Researcher: The target is an EthD family reductase from a Deltaproteobacteria bacterium.

Target sequence: MATHRLIVFTEPMPGREDEYNKWYDEVHLKEVLEVDGFVAAQRFELSETQAAVGGEPAEPPSRFMAIYEIEADDAQKVLDGLGASAGTMNMSDAMNMAEAKAFAFTAIGPRVLST

Starting minibinder: MLTEEERRELRARELNRLAVMADILDMAAKQLRELIREDGPEDEDTRKHRRAFERKERDFRRRARAYIERFLLN

Computed backbone of the complex, before any changes:
Amino acid sequence: MATHRLIVFTEPMPGREDEYNKWYDEVHLKEVLEVDGFVAAQRFELSETQAAVGGEPAEPPSRFMAIYEIEADDAQKVLDGLGASAGTMNMSDAMNMAEAKAFAFTAIGPRVLST
Amino acid sequence: MLTEEERRELRARELNRLAVMADILDMAAKQLRELIREDGPEDEDTRKHRRAFERKERDFRRRARAYIERFLLN
């Protein structure tokens, strides 16, 4: 089994943030985790505190982000399964579909813990 | 070189990806129409949504063309 992360950047539609967050937290995470290969999920909001990196601030990808943990030999099959399930998921129109972006990453080394 | 089976699997996978992209575009288009109706075509939120939609549409068209060239014209 290889370890992957699916990083999903999303936004609510204007004026529908509460509806978007409620749907995501109460419905969507569970439905994604029902797809074979997904083993955990956590949602994040952009922090007010950011690292000072160089001189020019970068524009954040979004205010909200979800990290999905995937354990699979072939991440493409897991993502194909997610796509095949999308038509049956309870999708909210409060999530901005035009701004949604997702990126899959595969682990290239072990977790390194603090000493 | 791909085997016949490997080529069939790759074609099916890419077609499914295109179908998912099309579904996303359909939902984004519905949202754009609602923003136009509520706020007008020149509102800042509407224009931002339109630009994002257009980026996804261009990506879909590019990938759909590649699919046709790889699997339907060969």
């Amino acid at each position: 089994m290889a370890t992957h992360r699916l990083i999903v950047f999303t936004e609510p539609m204007p004026g529908r943030e509460d509806e978007y967050n409620k749907w995501y937290d109460e419905v969507h995470l569970k439905e994604v985790l029902e797809v074979d290969g997904f083993v955990a999920a956590q949602r994040f909001e952009l922090s007010e505190t950011q690292a000072a990196v160089g001189g020019e601030p970068a524009e954040p990808p979004s205010r909200f982000m979800a990290i999905y943990e995937i354990e699979a030999d072939d991440a493409q099959k897991v993502l194909d399964g997610l796509g095949a399930s999308a038509g049956t998921m309870n999708m909210s129109d409060a999530m901005n579909m035009a701004e949604a972006k997702a990126f899959a990453f595969t682990a290239i080394g072990p977790r390194v813990l603090s000493t | 070189m791909l085997t016949e089976e490997e080529r069939r699997e790759l074609r099916a996978r890419e077609l499914n990806r295109l179908a998912v992209m099309a579904d996303i575009l359909d939902m984004a288009a519905k949202q754009l129409r609602e923003l136009i109706r509520e706020d007008g075509p020149e509102d800042e939120d509407t224009r931002k949504h339109r630009r994002a939609f257009e980026r996804k549409e261009r990506d879909f068209r590019r990938r759909a063309r590649a699919y046709i060239e790889r699997f339907l014209l060969n």

Modeller: The structures and their effects on binding are computed estimates, untested by experiment.

Researcher: The first round is M27R. Binder M27, in helix 1, rests against target M97. Is the prediction a gain, a loss or neutral for binding?

Modeller: A large predicted loss, with no reliable placement on the target. A charged arginine probably suits this greasy methionine contact poorly. The starting design remains the baseline, the best so far, on which each round builds.

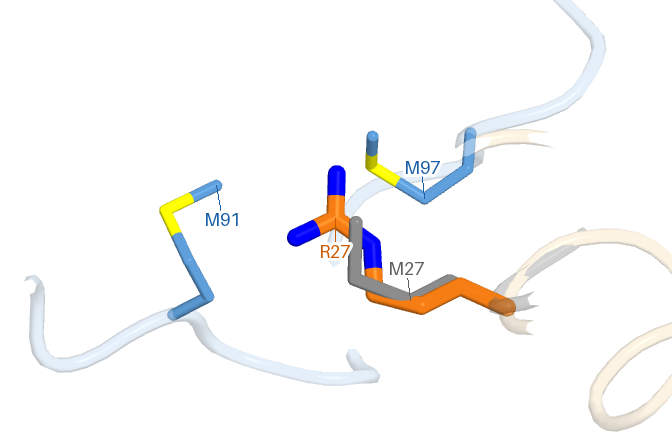
M27R overlaid on the baseline pose near target M91 and M97, with the old side chain gray, the new one orange and target residues blue. Dashes in these pictures mark polar contacts in a single prediction; the description keeps to bonds found in a majority of the models.

Researcher: In helix 1, N16 only grazes target D80. Is N16Q expected to harm binding?

Modeller: No, it is predicted to be neutral and isn't kept. The longer glutamine hydrogen-bonds to the backbone of target D80 and meets A84, but these contacts bring no clear benefit.

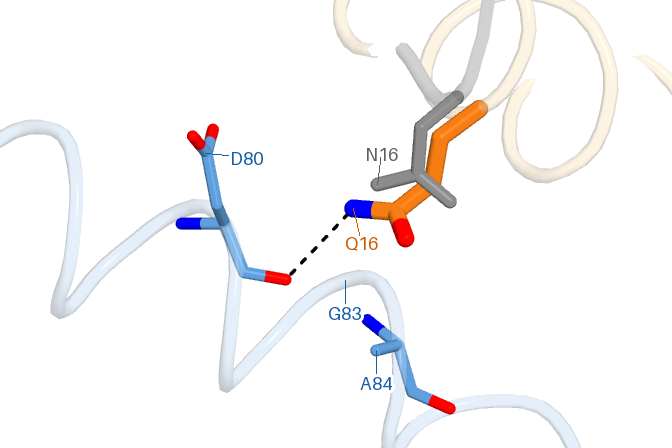
N16Q with target D80, G83 and A84.

Researcher: Next is R17E+A28I+Q31I+H49G. Binder R17 hydrogen-bonds to target Q76, and A28 touches target M97 and A98. Binder Q31 bonds to the backbone of target D93, M95 and M97, while H49, in helix 2, bonds to target N96. Could this boost affinity?

Modeller: No, predicted binding drops sharply, and no dependable complex emerges. Isoleucine and glycine cannot make those side-chain hydrogen bonds, which may contribute, but no single mutation can be blamed.

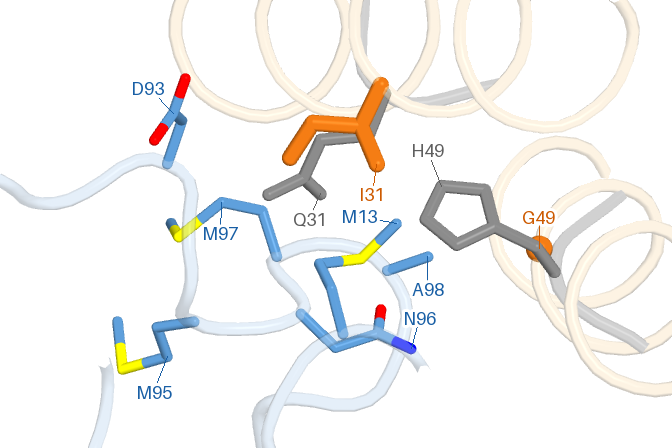
Q31I and H49G overlaid on the baseline pose, near target M13 and D93, M95, N96, M97 and A98.

Researcher: R13Q+I24A+A28I+Q31L lies entirely in helix 1. Binder R13 forms a salt bridge with target D80, while I24, A28 and Q31 all touch target M97. Does it retain, exceed or fall short of the baseline's modelled binding?

Modeller: It falls far short, with no trustworthy pose. It gives up the charge pair and the amide at binder position 31 while reshaping the surface facing target M97. Any of these could matter.

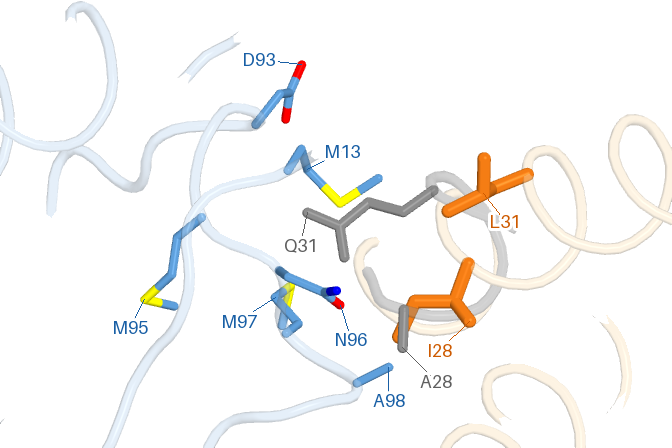
Q31L and A28I with target M13, D93, M95, N96, M97 and A98.

Researcher: M27L returns to the binder methionine lying against target M97. Does it raise predicted binding?

Modeller: It doesn't; predicted binding is flat, so methionine stays. Leucine still touches target M97. Set beside the arginine result, this suggests that hydrophobic character matters more here than methionine's exact shape.

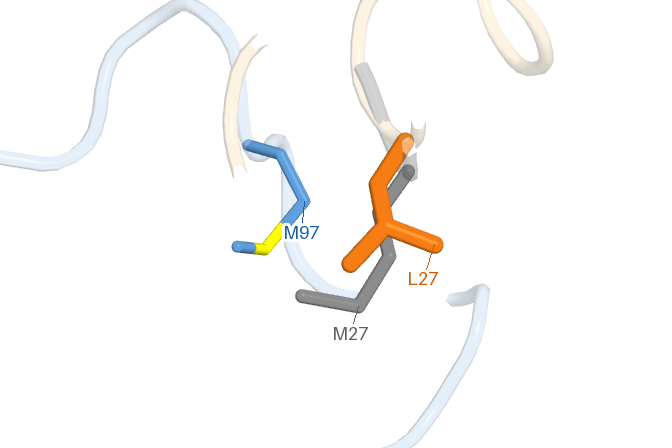
M27L with target M97.

Researcher: Consider Q31P+L35F+R55D+K56Y. Binder Q31 grips the target's loop backbone, and L35 covers target M13 and P14. In helix 2, R55 pairs with target E99, and K56 bonds to the backbone of target A100. How would the interaction change?

Modeller: It is predicted to weaken greatly, and the binder sits differently. Its P31 and F35 now meet the target helix around D80 and A84, Y56 touches target G87, and D55 has no lasting partner. Proline's strain on a helix and the lost polar contacts plausibly undo the original arrangement.

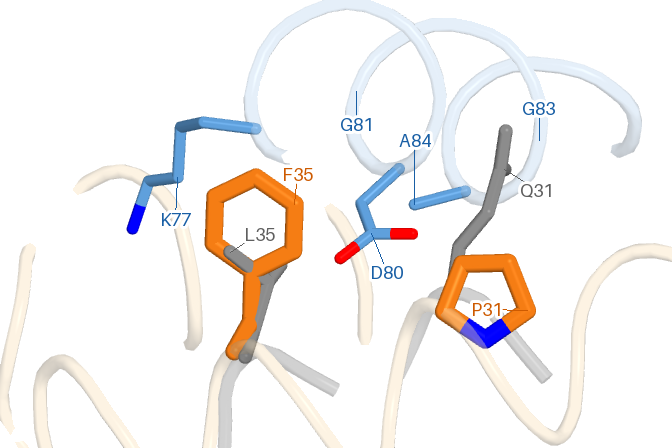
Q31P and L35F, with the old binder overlaid on the new pose, near target K77, D80, G81, G83 and A84.

Researcher: In V20Q+Q31Y+L35H+R55M, binder V20 starts against target G83, Q31 against the loop around M97, L35 against M13 and P14, and R55 against E99. Gain, loss or neutral?

Modeller: A large predicted loss, leaving the binder's position uncertain. Two hydrophobic contacts turn polar, a salt bridge becomes impossible, and tyrosine may be too bulky to stand in for glutamine. Their separate effects are unknown.

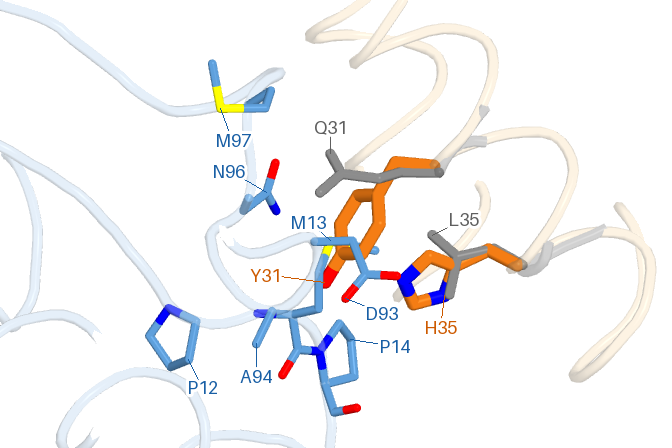
Q31Y and L35H overlaid on the baseline pose, near target M13, P14, D93, N96 and M97.

Researcher: Binder F53, in helix 2, just brushes target A98. Is F53Y deleterious?

Modeller: No, it is neutral in the prediction and isn't adopted. Tyrosine brushes the same residue, and its hydroxyl apparently adds little at this marginal contact.

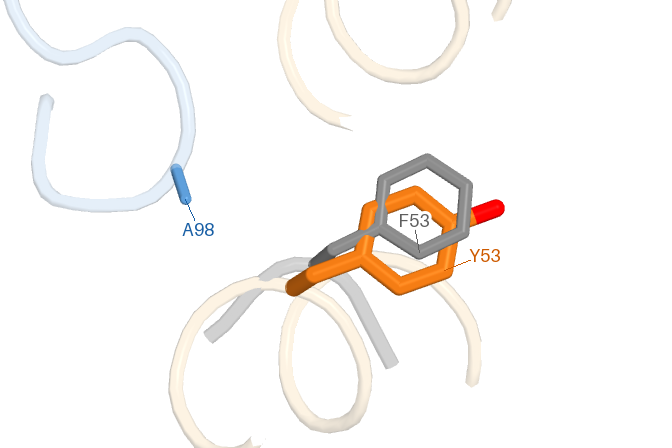
F53Y with target A98.

Researcher: Now R13H+R17K+L35W+D45I. The binder's arginines engage target Q76 and D80, while its L35 and D45 both touch target P14. Could this boost affinity?

Modeller: No, modelled binding is much poorer, without a credible docking position. Both ends of the interface change together. Histidine lacks arginine's reach and dependable charge, and tryptophan may crowd target P14, though neither is tested alone.

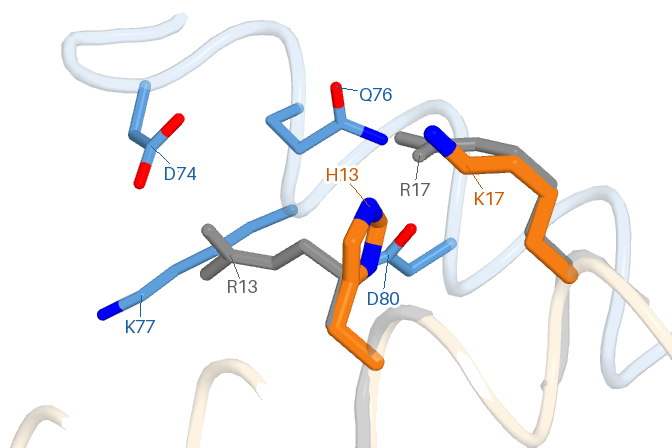
R13H and R17K overlaid on the baseline pose, near target D74, Q76, K77 and D80.

Researcher: R17V+A28E+Q31I+L35G runs along helix 1, replacing residues that contact target Q76, M97 and A98, the loop backbone, and M13 and P14. How does it compare with the baseline?

Modeller: Its predicted binding falls far short, and no convincing complex forms. Likely liabilities include a charge against a nonpolar patch, lost hydrogen bonds, and a glycine that removes packing and loosens the helix.

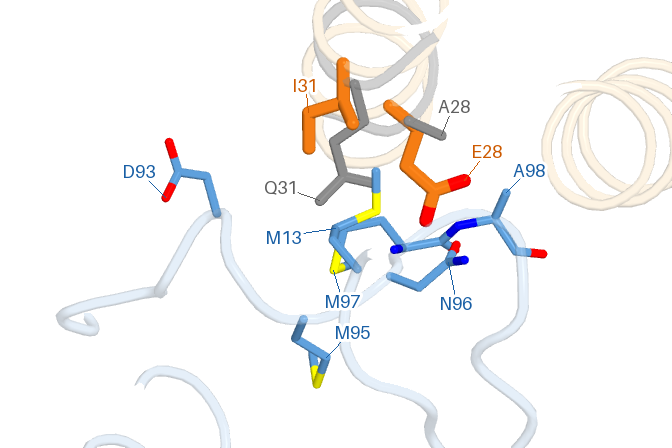
Q31I and A28E overlaid on the baseline pose, near target M13, D93, M95, N96, M97 and A98.

Researcher: Binder E38, late in helix 1, makes no persistent contact with the target. Does E38R raise binding?

Modeller: It does in the prediction, and E38R joins the baseline. Arginine hydrogen-bonds to the backbone of target P14. It is long and can donate to a carbonyl oxygen, which glutamate normally cannot, so it probably secures this edge of the interface.

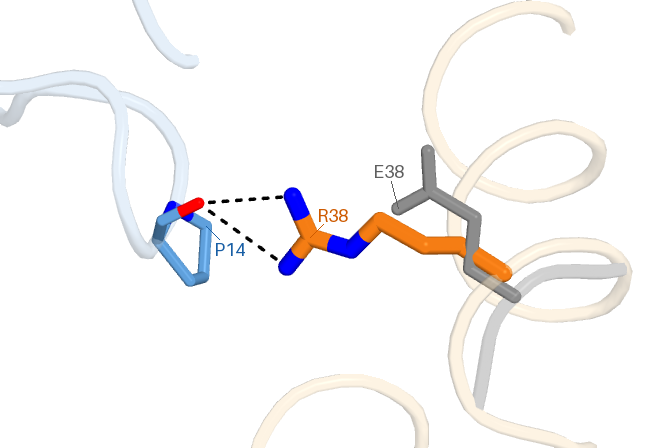
E38R with target P14.

Researcher: Take V20P+Q31E+A52V+F53L. Binder V20 now only skims target G83, Q31 holds the loop backbone, A52 touches target A98 and E99, and F53 grazes A98. How would the interaction change?

Modeller: It would be far weaker by prediction, with no settled pose. Glutamate resembles glutamine in shape but lacks its hydrogen-bond donor. A proline within helix 1 could be just as disruptive.

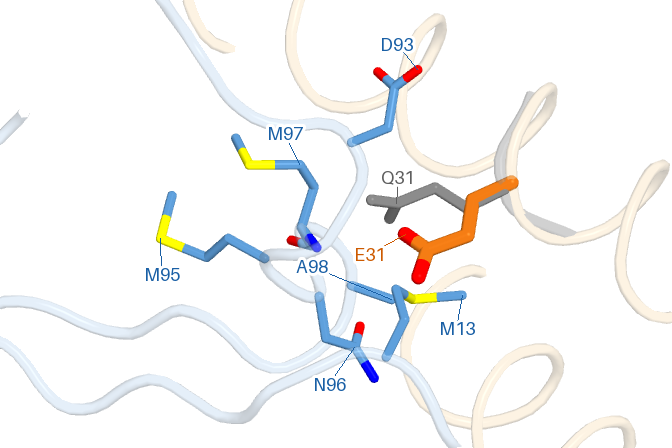
Q31E overlaid on the baseline pose, near target M13, D93, M95, N96, M97 and A98.

Researcher: Next comes I24L+H49F+R55Q+K56L. Binder I24 touches target M97, and H49 lies against target M13 and A98 while bonding to N96. Binder R55 pairs with target E99, and K56 bonds to the backbone of A100. Gain, loss or neutral?

Modeller: A predicted loss, though a milder one. Binder F49 sits against target M13, N96 and A98 without the hydrogen bond. Binder Q55 loses the salt bridge, and L24 and L56 make only glancing contact. That thinner hold on the loop may explain the decline.

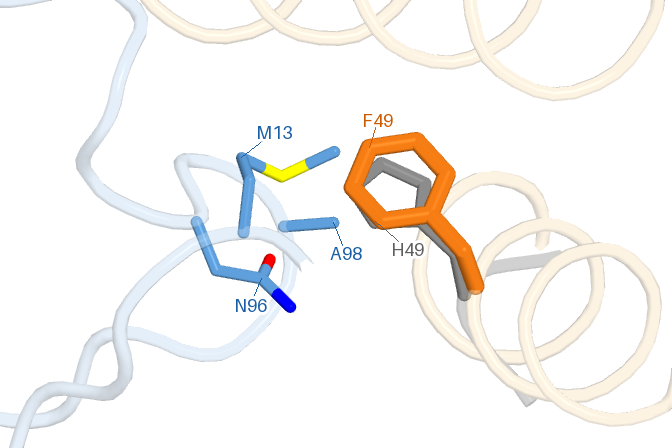
H49F with target M13, N96 and A98.

Researcher: In M27Q+A28S+R38N+K48Q, binder M27 and A28 start against target M97, R38 bonds to target P14, and K48 hardly reaches target E99. Is this deleterious?

Modeller: Yes, severely so in the prediction, which cannot place the binder reliably. The patch facing target M97 becomes polar, and asparagine is probably too short to replace arginine's backbone bond.

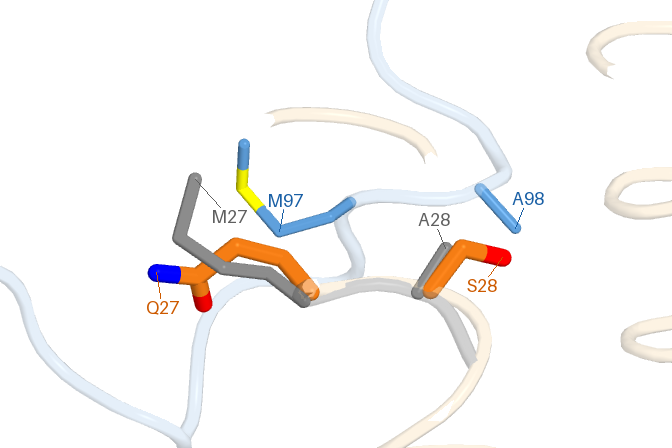
A28S and M27Q overlaid on the baseline pose, near target M97 and A98.

Researcher: What about I24T+M27E+A52D+K56L? Binder I24 and M27 meet target M97, A52 meets target A98 and E99, and K56 bonds to target A100. Could it boost affinity?

Modeller: No, expected affinity falls steeply, and the pose is unresolved. Target M97 would lose hydrophobic cover, and the new aspartate could repel target E99, though the mutations can't be separated.

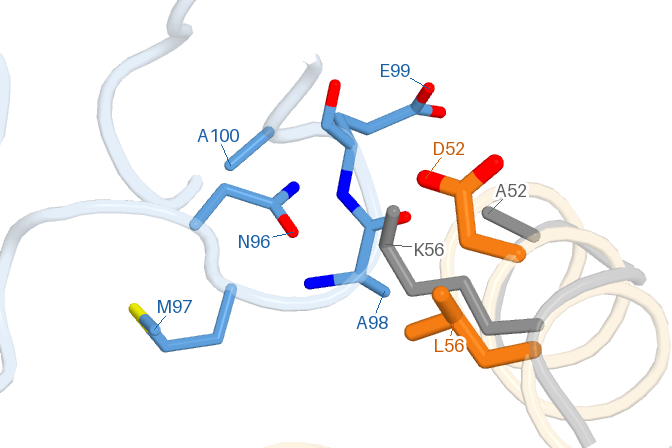
K56L and A52D overlaid on the baseline pose, near target N96, M97, A98, E99 and A100.

Researcher: M27W+A28I+A52F+R55N replaces binder residues that touch target M97, A98 and E99, including the salt-bridging R55. Does it retain, exceed or fall short of the baseline?

Modeller: It falls far short in predicted binding, with no well-defined complex. Hydrophobicity alone seems insufficient. The binder's alanines may let its helices approach the loop closely, and larger groups could prevent that. The lost salt bridge may also count.

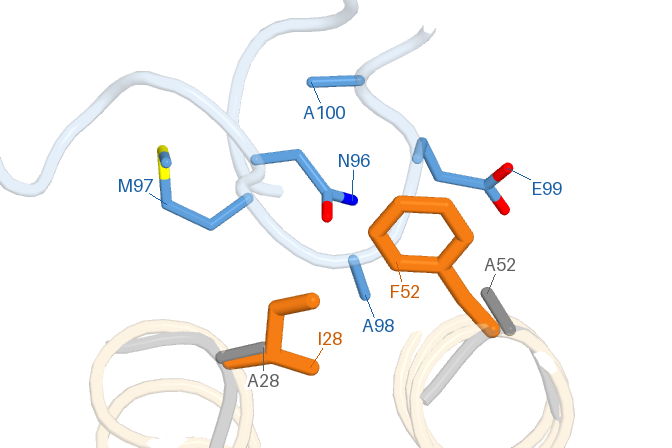
A52F and A28I overlaid on the baseline pose, near target N96, M97, A98, E99 and A100.

Researcher: Now N16Q+D23M+I24F+H49F. In this baseline, binder N16 and D23 have no stable target contact. Binder I24 touches target M97, and H49 meets target M13, N96 and A98. Does it raise binding?

Modeller: It does, by prediction, and this set is carried forward. Binder Q16 bonds to the backbone of target D80 and touches G83 and A84. Binder M23 reaches target A86, F24 lies on M97, and F49 keeps histidine's neighbors without its hydrogen bond. The unchanged binder M27 also picks up target M91.

Broader nonpolar packing is a plausible cause, but no one mutation earns the credit. N16Q was neutral alone, and H49F also appeared in a losing combination.

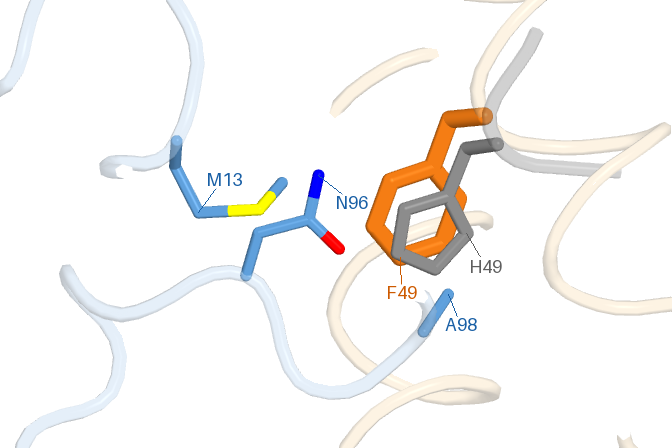
H49F with target M13, N96 and A98.

Researcher: Binder D45, in helix 2, rests against target P14. How would D45E change the interaction?

Modeller: Predicted binding hardly moves, so aspartate stays. Glutamate keeps both the charge and the contact with target P14, and its extra length seems unimportant.

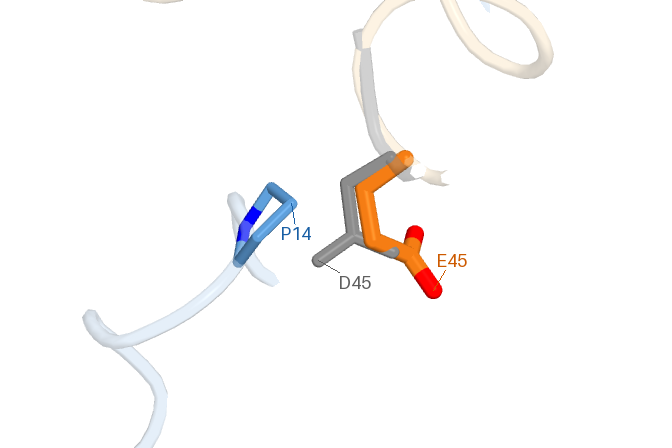
D45E with target P14.

Researcher: In F24Y+K48R+K56R+R63E, binder F24 touches target M97, and K56 touches target A98 and bonds to the backbone of A100. Binder K48 and R63 make no lasting contact. Gain, loss or neutral?

Modeller: Neutral in the prediction, so the baseline stands. Binder Y24 still meets target M97, and R56 keeps lysine's contacts while adding a bond to the backbone of target A98. Binder R48 and E63 remain unengaged. The changes at the interface are conservative, which probably explains the tolerance.

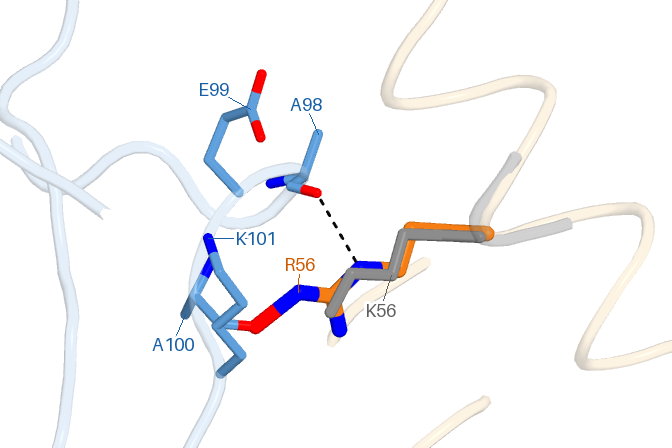
K56R with target A98, E99, A100 and K101.

Researcher: Which design is best overall?

Modeller: The one carrying N16Q+D23M+I24F+E38R+H49F. Its predicted binding is far better than the starting design's, and its interface is modelled with confidence.

Final sequence: MLTEEERRELRARELQRLAVMAMFLDMAAKQLRELIRRDGPEDEDTRKFRRAFERKERDFRRRARAYIERFLLN

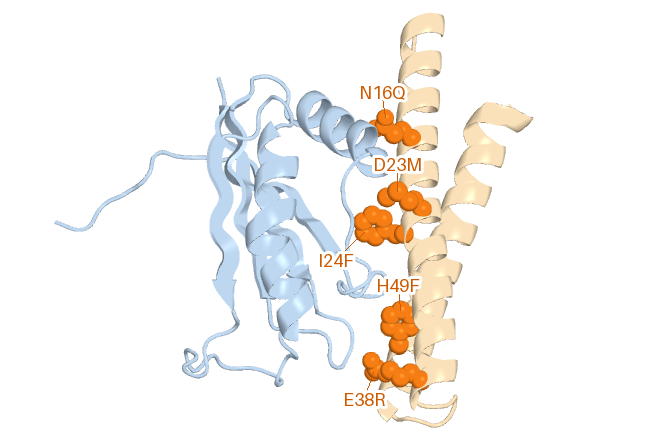
The final complex, with the target pale blue, the binder pale orange and side chains that differ from the start as orange spheres.

Researcher: What does this target want from a binder?

Modeller: The predictions favor hydrophobic cover around target M97, from an aromatic at binder position 24 and methionine or leucine at 27. They favor small alanines at 28 and 52, beside target A98. Binder L35 and F49 cover target M13, while V20 and M23 extend the packing to target G83 and A86.

The favored polar contacts mostly reach the target's backbone. Binder Q31 bonds to the loop at D93, M95 and M97, and every variant replacing it fares far worse, although always alongside other mutations. Binder R38 bonds to target P14 and is the only improvement traced to a single mutation. Lysine or arginine at binder position 56 reaches target A100, and binder Q16 and R13 hold target D80 through a backbone bond and a salt bridge.

The predictions argue most directly against arginine at binder position 27. On the weaker evidence of combined mutations, they also disfavor other polar groups facing target M97, bulk or charge at binder positions 28 and 52, prolines within helix 1, and giving up Q31.